# Which side chains suit a minibinder for an acyl carrier protein?

The target is the acyl carrier protein of Corynebacterium pseudodiphtheriticum: MIDSAEFQRFLLEEKERITEEPFAGTEIDESTSLKDELGLDSLALLELCLVINQKYGTDISDRHTEYLSTVGDLIRVANETLPGKQFERGHSC

The starting design is a 72-residue minibinder: HEEESESEEERRRIIREIARRIVEILLPIYRELRREVRRIAGSLSRTERRILRRILEIILLIIFALQRIALQ

A model of the two together, with the target as the first chain:
Amino acid sequence: MIDSAEFQRFLLEEKERITEEPFAGTEIDESTSLKDELGLDSLALLELCLVINQKYGTDISDRHTEYLSTVGDLIRVANETLPGKQFERGHSC
Amino acid sequence: HEEESESEEERRRIIREIARRIVEILLPIYRELRREVRRIAGSLSRTERRILRRILEIILLIIFALQRIALQ
Repeated sequence: MIDSAEFQRFLLEEKERITEEPFAGTEIDESTSLKDELGLDSLALLELCLVINQKYGTDISDRHTEYLSTVGDLIRVANETLPGKQFERGHSC
Repeated sequence: HEEESESEEERRRIIREIARRIVEILLPIYRELRREVRRIAGSLSRTERRILRRILEIILLIIFALQRIALQ
């Protein structure tokens, strides 16, 4: 499981690096909109997912980005693609 | 015939390592290119901005494909 607080701090740092715009708010939570509040357009979100995969070893794909709306969506997909978590897809007994 | 199975496994390991190294090279280059496209965007036509944005997207998708190879 990725720690949500650590992930949110990493997200803000990378969001500022990717958009080259400082975050105007004081904090975010899982309901924070990636597009409307963090200013991450489709291209920025692709870049963000790449760096998340590098840091955490997740396997977020370009297809995921089409339906990622909030910080919580991003955390959920990151946790679902962690090494070992993909095991759930093969649980047929 | 175990040598053939081990050779295929070694080949896949080498391919993953090469993909990982290419991602490490390409991502900083992409970021520099993104910054340059943003810097000149005000002097570009709408068509030119759309084309360059499409090119940036294609580059990112290539890096994504390589990253998936490296992680497998």

The site centres on the target's helical stretch from Ser42 to Gln54, where Leu43, Leu46 and Leu50 offer a nonpolar surface beside Glu47. The target's Arg17 to Glu20 lie on one flank, and Gly57 to Asp62 on another. The binder meets this surface with two helices.

All structures and binding outcomes here come from prediction, and none has been measured. Each step makes one change to the template, the best design so far, and is judged against it.

## 1. Leucine 61 to arginine

The binder's Leu61, on helix 2, rests against the target's Asp62. Does a positive charge suit this spot?

Prediction: The change is neutral, and the template keeps leucine. Arg61 only grazes the target's Leu46 and Asp62, forming no salt bridge. The binder's Arg35 and Arg68 gain salt bridges to the target's Glu20 and Asp59, without net benefit.

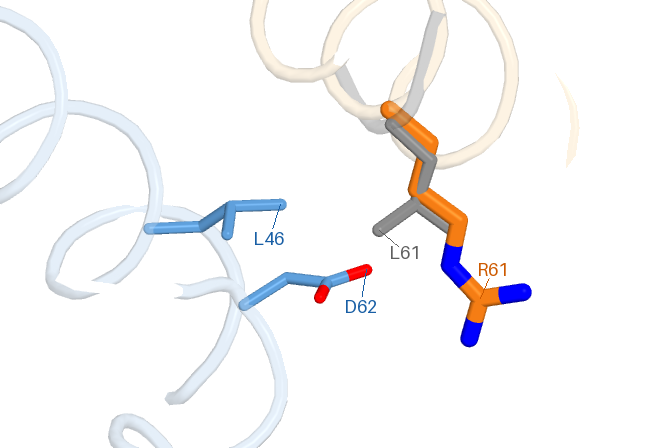
Leucine 61 to arginine near the target's Leu46 and Asp62, with the old side chain gray, the new one orange and target residues blue. Throughout, dashed lines are the polar contacts of just the one model drawn; the description keeps to bonds found in a majority of the models.

## 2. Arginine 34 to asparagine

On helix 1, the binder's Arg34 lies against the target's Ile18 and forms a salt bridge with its Glu47. Can a short amide do the same job?

Prediction: The variant is inferior by the score and is dropped. Asn34 hardly reaches the target's Leu43 and Glu47, and the salt bridge to its Glu20 passes from the binder's Arg38 to Arg35. Arginine's length and charge are probably both missed.

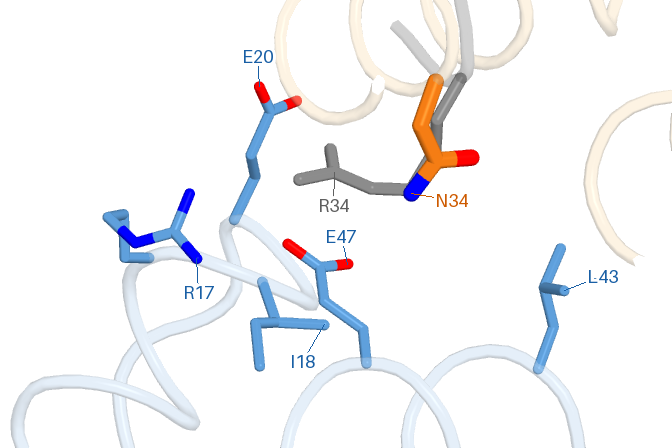
Arginine 34 to asparagine, with the target's Ile18, Leu43 and Glu47.

## 3. Leucine 61 to isoleucine

What happens if the binder's Leu61, beside the target's Asp62, becomes its branched isomer?

Prediction: The score is about level, so leucine stays. Ile61 makes no lasting contact with the target, which suggests that this position contributes little.

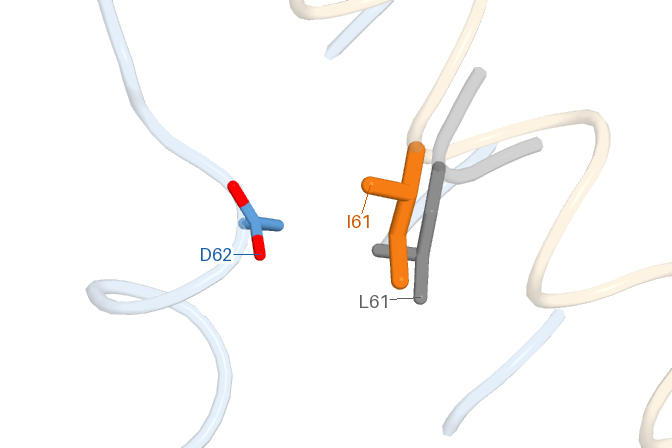
Leucine 61 to isoleucine beside the target's Asp62.

## 4. Leucine 56 to glutamate

The binder's Leu56, on helix 2, leans on the target's Leu43. How does an acid fare there?

Prediction: The effect is neutral, and the change is not kept. Glu56 still meets the target's Leu43, perhaps through the nonpolar stem of its side chain, while the binder's Arg68 pairs with the target's Asp59.

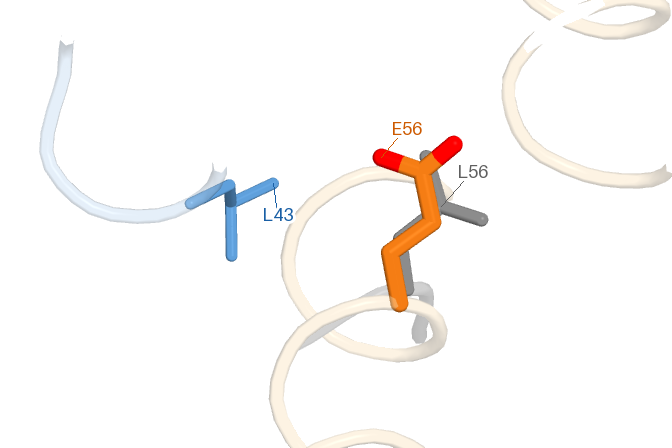
Leucine 56 to glutamate beside the target's Leu43.

## 5. Arginine 31 to glutamine

The binder's Arg31, on helix 1, forms salt bridges with the target's Glu14 and Glu47. What follows from removing its charge?

Prediction: The change is predicted to stabilize the complex, and it enters the template. Gln31 hydrogen-bonds to the target's Glu47. The binder's Arg34 gains a hydrogen bond to the backbone of the target's Ile18, while the binder's Leu27 and Arg38 settle against the target's Leu50 and Glu20, respectively. With less positive charge crowded near Glu47, helix 1 may seat better.

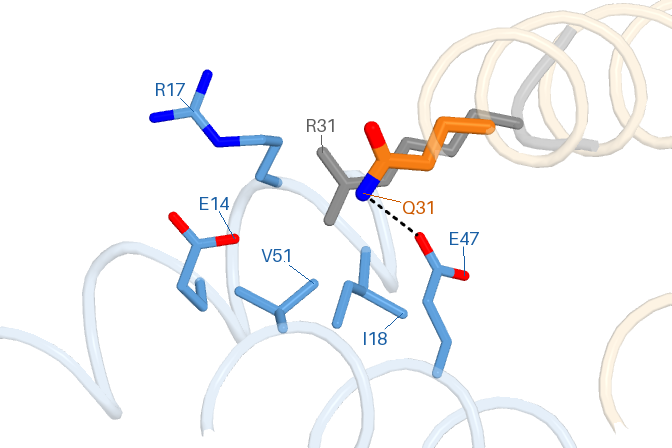
Arginine 31 to glutamine, with the target's Glu14, Ile18 and Glu47.

## 6. Leucine 60 to tyrosine

The binder's Leu60, on helix 2, nestles among the target's Leu43, Leu46, Glu47 and Leu50. How does an aromatic ring compare?

Prediction: Tyrosine is deleterious and is discarded. It keeps the target's Leu46 and Leu50 and hydrogen-bonds to the backbone of Asp62, but leaves Leu43 and Glu47. Despite some new contacts from helix 1, the binder's Arg38 and Arg53 lose their salt bridges. The bulky ring probably shifts the binder's seating.

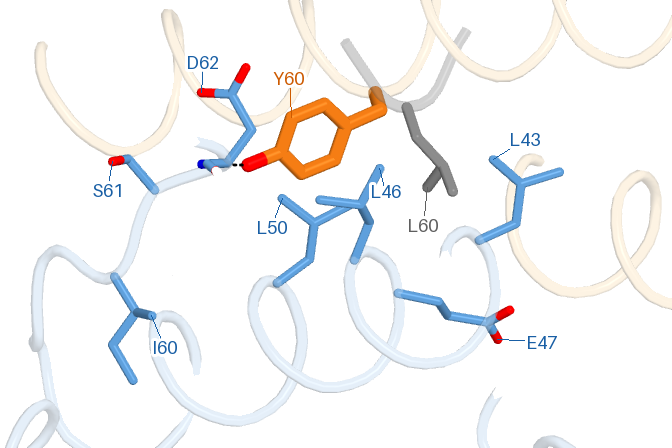
Leucine 60 to tyrosine, with the target's Leu43, Leu46, Leu50 and Asp62.

## 7. Phenylalanine 64 to leucine

The binder's Phe64, on helix 2, covers the target's Leu46, Cys49, Leu50, Ser61 and Asp62. What does a smaller nonpolar side chain do?

Prediction: The two designs score alike, and phenylalanine remains. Leu64 retains the target's Leu50, Ser61 and Asp62. The binder's Leu61 now meets the target's Leu46, which may offset the lost ring.

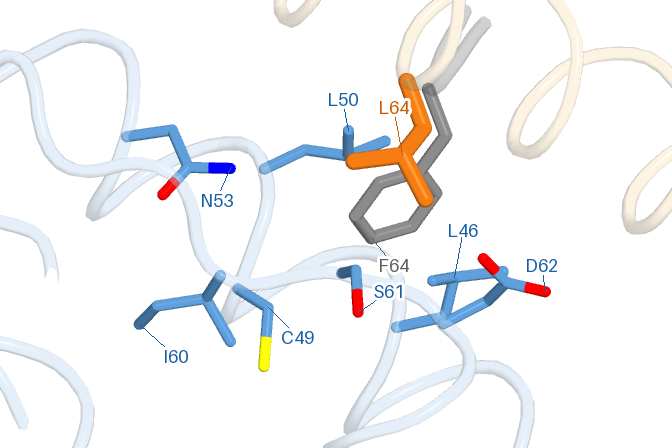
Phenylalanine 64 to leucine, with the target's Leu46, Cys49, Leu50, Ser61 and Asp62.

## 8. Leucine 60 to valine

The binder's Leu60 spans the target's nonpolar patch and Glu47. What if it is shortened?

Prediction: Valine is neutral and is not adopted. It still contacts the target's Leu43, Leu46 and Leu50, though the binder's Arg34 loses its backbone hydrogen bond. A compact aliphatic group seems to fit where tyrosine fits poorly.

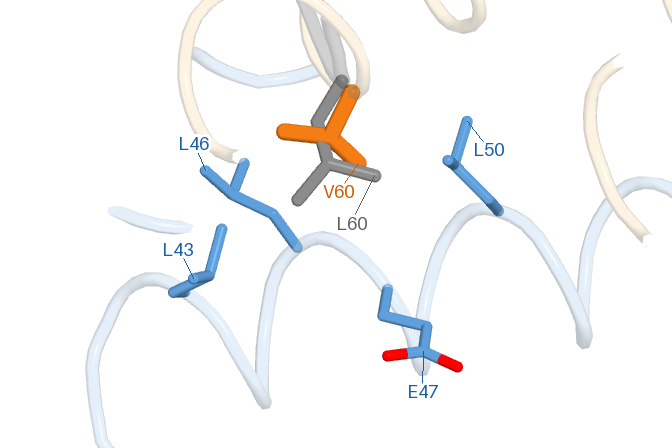
Leucine 60 to valine among the target's Leu43, Leu46, Glu47 and Leu50.

## 9. Glutamate 57 to valine

The binder's Glu57, on helix 2, lies alongside the target's Leu43. Is a nonpolar partner a closer match?

Prediction: No clear difference emerges, and the template stands. Val57 only brushes the target's Leu43, probably being too short to exploit it. The binder's Arg35 also approaches the target's like-charged Arg17.

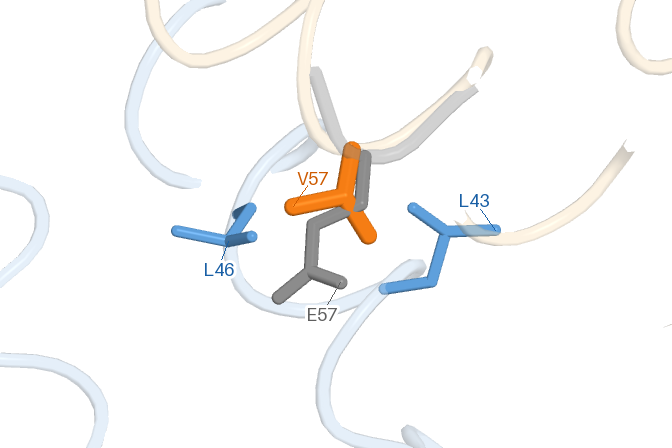
Glutamate 57 to valine near the target's Leu43 and Leu46.

## 10. Leucine 27 to methionine

On helix 1, the binder's Leu27 touches the target's Leu50 and Val51. Does a more flexible chain matter?

Prediction: Methionine is neither superior nor inferior by the score, so it is set aside. It holds on to the target's Leu50 but not Val51. Hydrogen bonds from the binder's Gln31 to the target's Glu47, and from the binder's Gln67 to the target's Gln54, disappear at no evident cost.

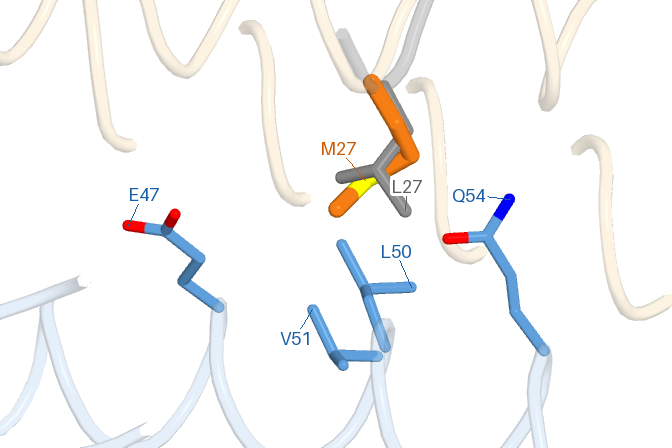
Leucine 27 to methionine, with the target's Leu50 and Val51.

## 11. Glutamate 24 to threonine

The binder's Glu24, on helix 1, just skims the target's Gln54. What does a small hydroxyl-bearing residue bring?

Prediction: The outcome is neutral, and glutamate is retained. Thr24 hydrogen-bonds to the target's Gln54, but such a bond at the rim may do little more than replace one with water.

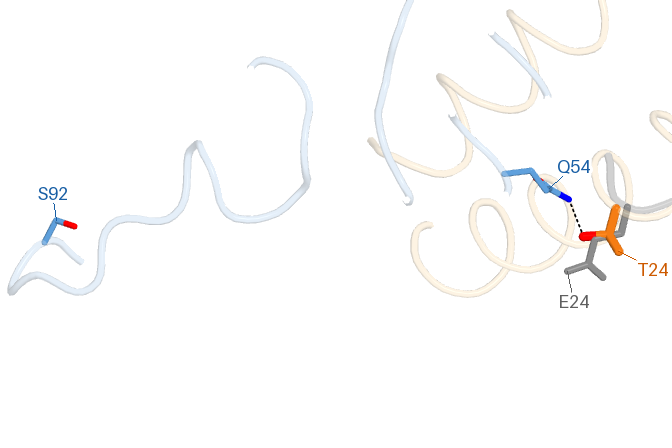
Glutamate 24 to threonine, with the target's Gln54 and Ser92.

## 12. Phenylalanine 64 to threonine

The binder's Phe64 stretches from the target's Leu46 and Leu50 to its Ser61 and Asp62. Is threonine enough here?

Prediction: This change destabilizes the modelled complex and is rejected. Thr64 makes only glancing contact with the target's Leu46, Leu50 and Asp62, and the binder's Gln67 loses its hydrogen bond to the target's Gln54. Since leucine is tolerated, the position appears to need nonpolar bulk, though not necessarily a ring.

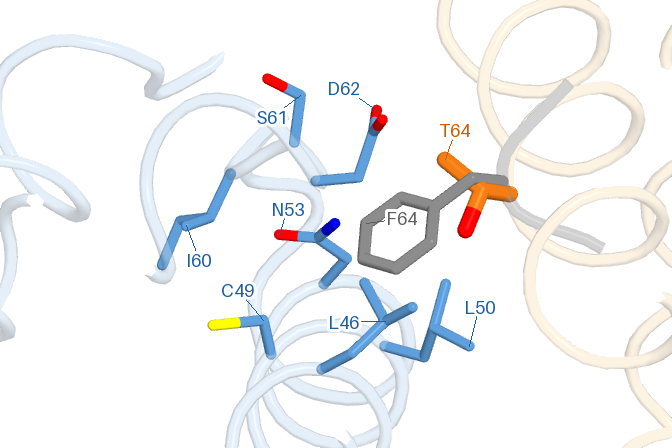
Phenylalanine 64 to threonine, with the target's Leu46, Cys49, Leu50 and Asp62.

## 13. Arginine 38 to tryptophan

The binder's Arg38, on helix 1, forms a salt bridge with the target's Glu20 and a hydrogen bond to the backbone of its Ile18. How does a broad ring serve instead?

Prediction: Tryptophan is inferior by the score, so arginine stays. Trp38 scarcely meets the target's Glu20 and makes neither polar link. This flank likely favors a flexible, positively charged hydrogen-bond donor.

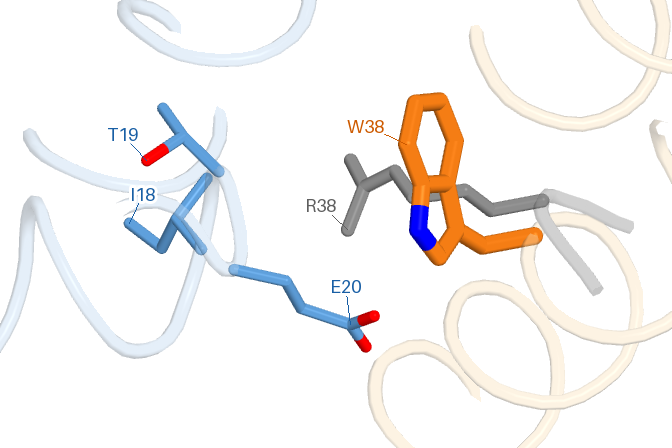
Arginine 38 to tryptophan beside the target's Ile18, Thr19 and Glu20.

## 14. Arginine 34 to leucine

The binder's Arg34 now joins the side chain and backbone of the target's Ile18 to its Glu47. Can nonpolar contact substitute?

Prediction: Leucine is strongly deleterious and is not carried forward. It loses the target's Ile18 and has only marginal contact with Glu47. Like asparagine, it presumably lacks the reach and charge to link them.

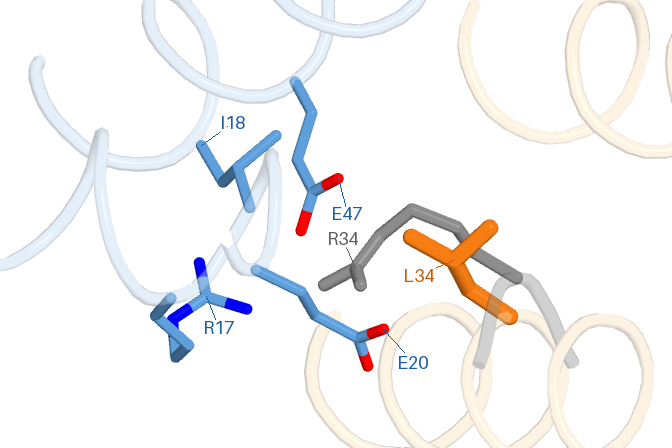
Arginine 34 to leucine, with the target's Ile18 and Glu47.

## 15. Threonine 47 to arginine

The binder's Thr47, on helix 2, has no persistent contact with the target. Does added positive charge count from there?

Prediction: The change is neutral, leaving the template as it is. The binder's Arg47 also stays clear of the target, apparently too distant to pair with its acids.

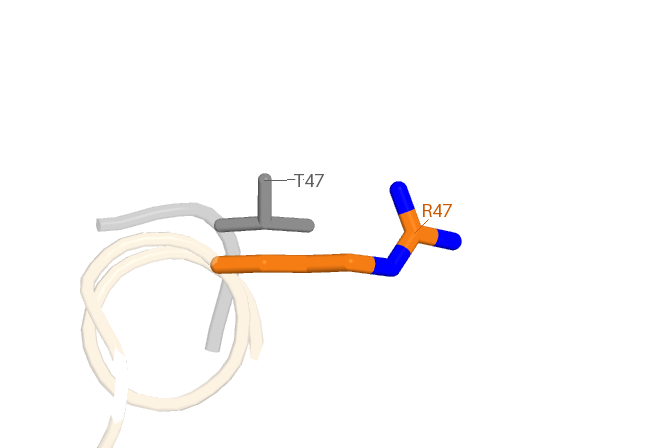
Threonine 47 to arginine, with no target residue near enough to draw.

## 16. Arginine 34 to tryptophan

What if a large aromatic takes the place of the binder's Arg34, between the target's Ile18 and Glu47?

Prediction: The variant is far inferior by the score and is abandoned. Trp34 lies against the target's Leu43, giving up Ile18 and Glu47. Size alone seems unable to replace arginine's charged, hydrogen-bonding tip.

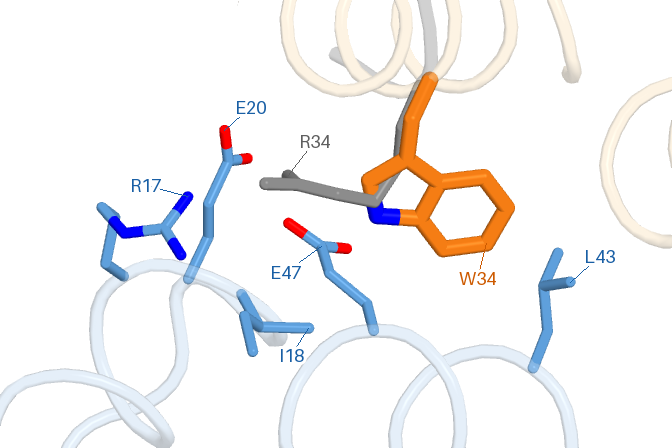
Arginine 34 to tryptophan, with the target's Ile18, Leu43 and Glu47.

## 17. Arginine 68 to histidine

Late in helix 2, the binder's Arg68 makes only faint contact with the target's Asp59. How does a shorter polar ring behave?

Prediction: Histidine is beneficial and joins Gln31 in the template. His68 hydrogen-bonds to the target's Asp59, and the binder's Phe64 extends its contact to the target's Ile60. The compact ring may hold this loop more steadily, apparently outweighing the loss of the binder's Leu27 packing against the target's Leu50 and of the backbone hydrogen bond from the binder's Arg34.

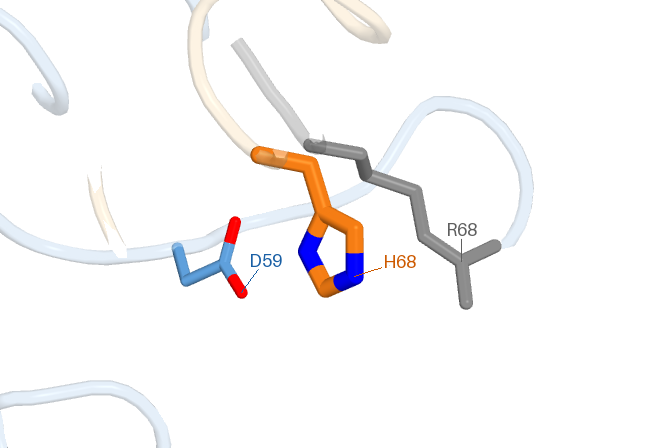
Arginine 68 to histidine beside the target's Asp59.

## 18. Leucine 27 to isoleucine

The binder's Leu27 now only grazes the target's Leu50, Val51 and Gln54. Does different branching make a difference?

Prediction: The score hardly moves, and leucine is kept. Ile27 sits more closely against the target's Leu50 and Gln54, but as with methionine, the exact nonpolar shape seems unimportant.

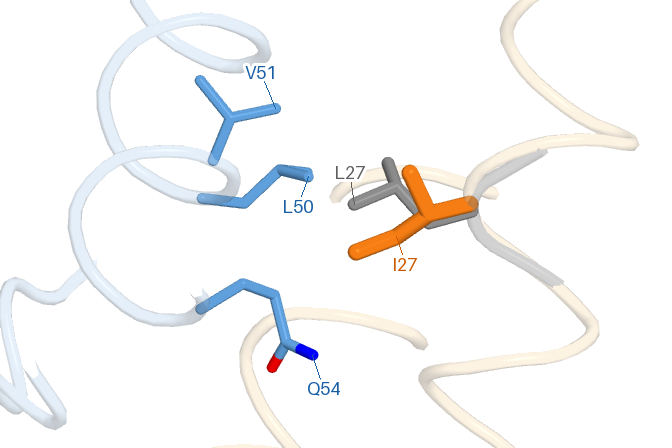
Leucine 27 to isoleucine, with the target's Leu50, Val51 and Gln54.

## What does this target want from a binder?

The best design carries arginine 31 to glutamine and arginine 68 to histidine. It is far superior to the start by the score, and its interface is predicted with confidence.

Its sequence is: HEEESESEEERRRIIREIARRIVEILLPIYQELRREVRRIAGSLSRTERRILRRILEIILLIIFALQHIALQ

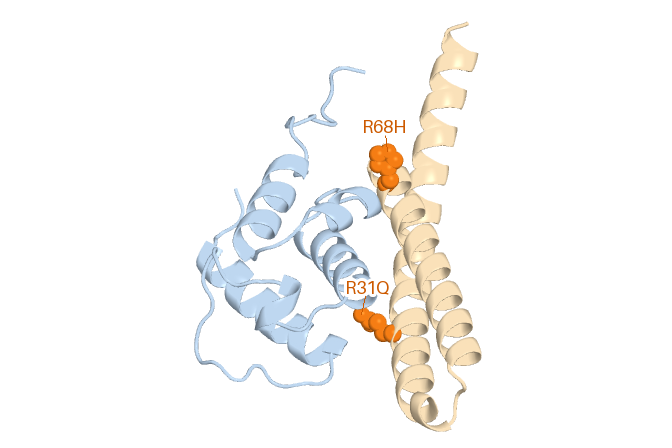
The final complex, with the target pale blue, the binder pale orange and the side chains that differ from the start as orange spheres.

The predictions favor a nonpolar centre with well-placed polar contacts around it. Over the target's Leu43, Leu46 and Leu50, binder position 60 suits leucine or valine, and position 64 suits phenylalanine or leucine. Tyrosine at 60 and threonine at 64 are choices to avoid.

On helix 1, the predictions favor keeping the binder's Arg34, which links the target's Ile18 and Glu47, and Arg38, which engages the target's Glu20 and Ile18 backbone. Every replacement tried at these positions is predicted to be deleterious, most severely leucine or tryptophan at 34.

Yet an acidic surface does not call for arginine everywhere. The binder's Gln31 and His68, hydrogen-bonded to the target's Glu47 and Asp59, are both preferred to it. Binder positions 24, 27, 47, 56, 57 and 61 tolerate the changes tried without gain. The binder's Arg53, Ile63 and Gln67 also contact the target in the model, but remain untested.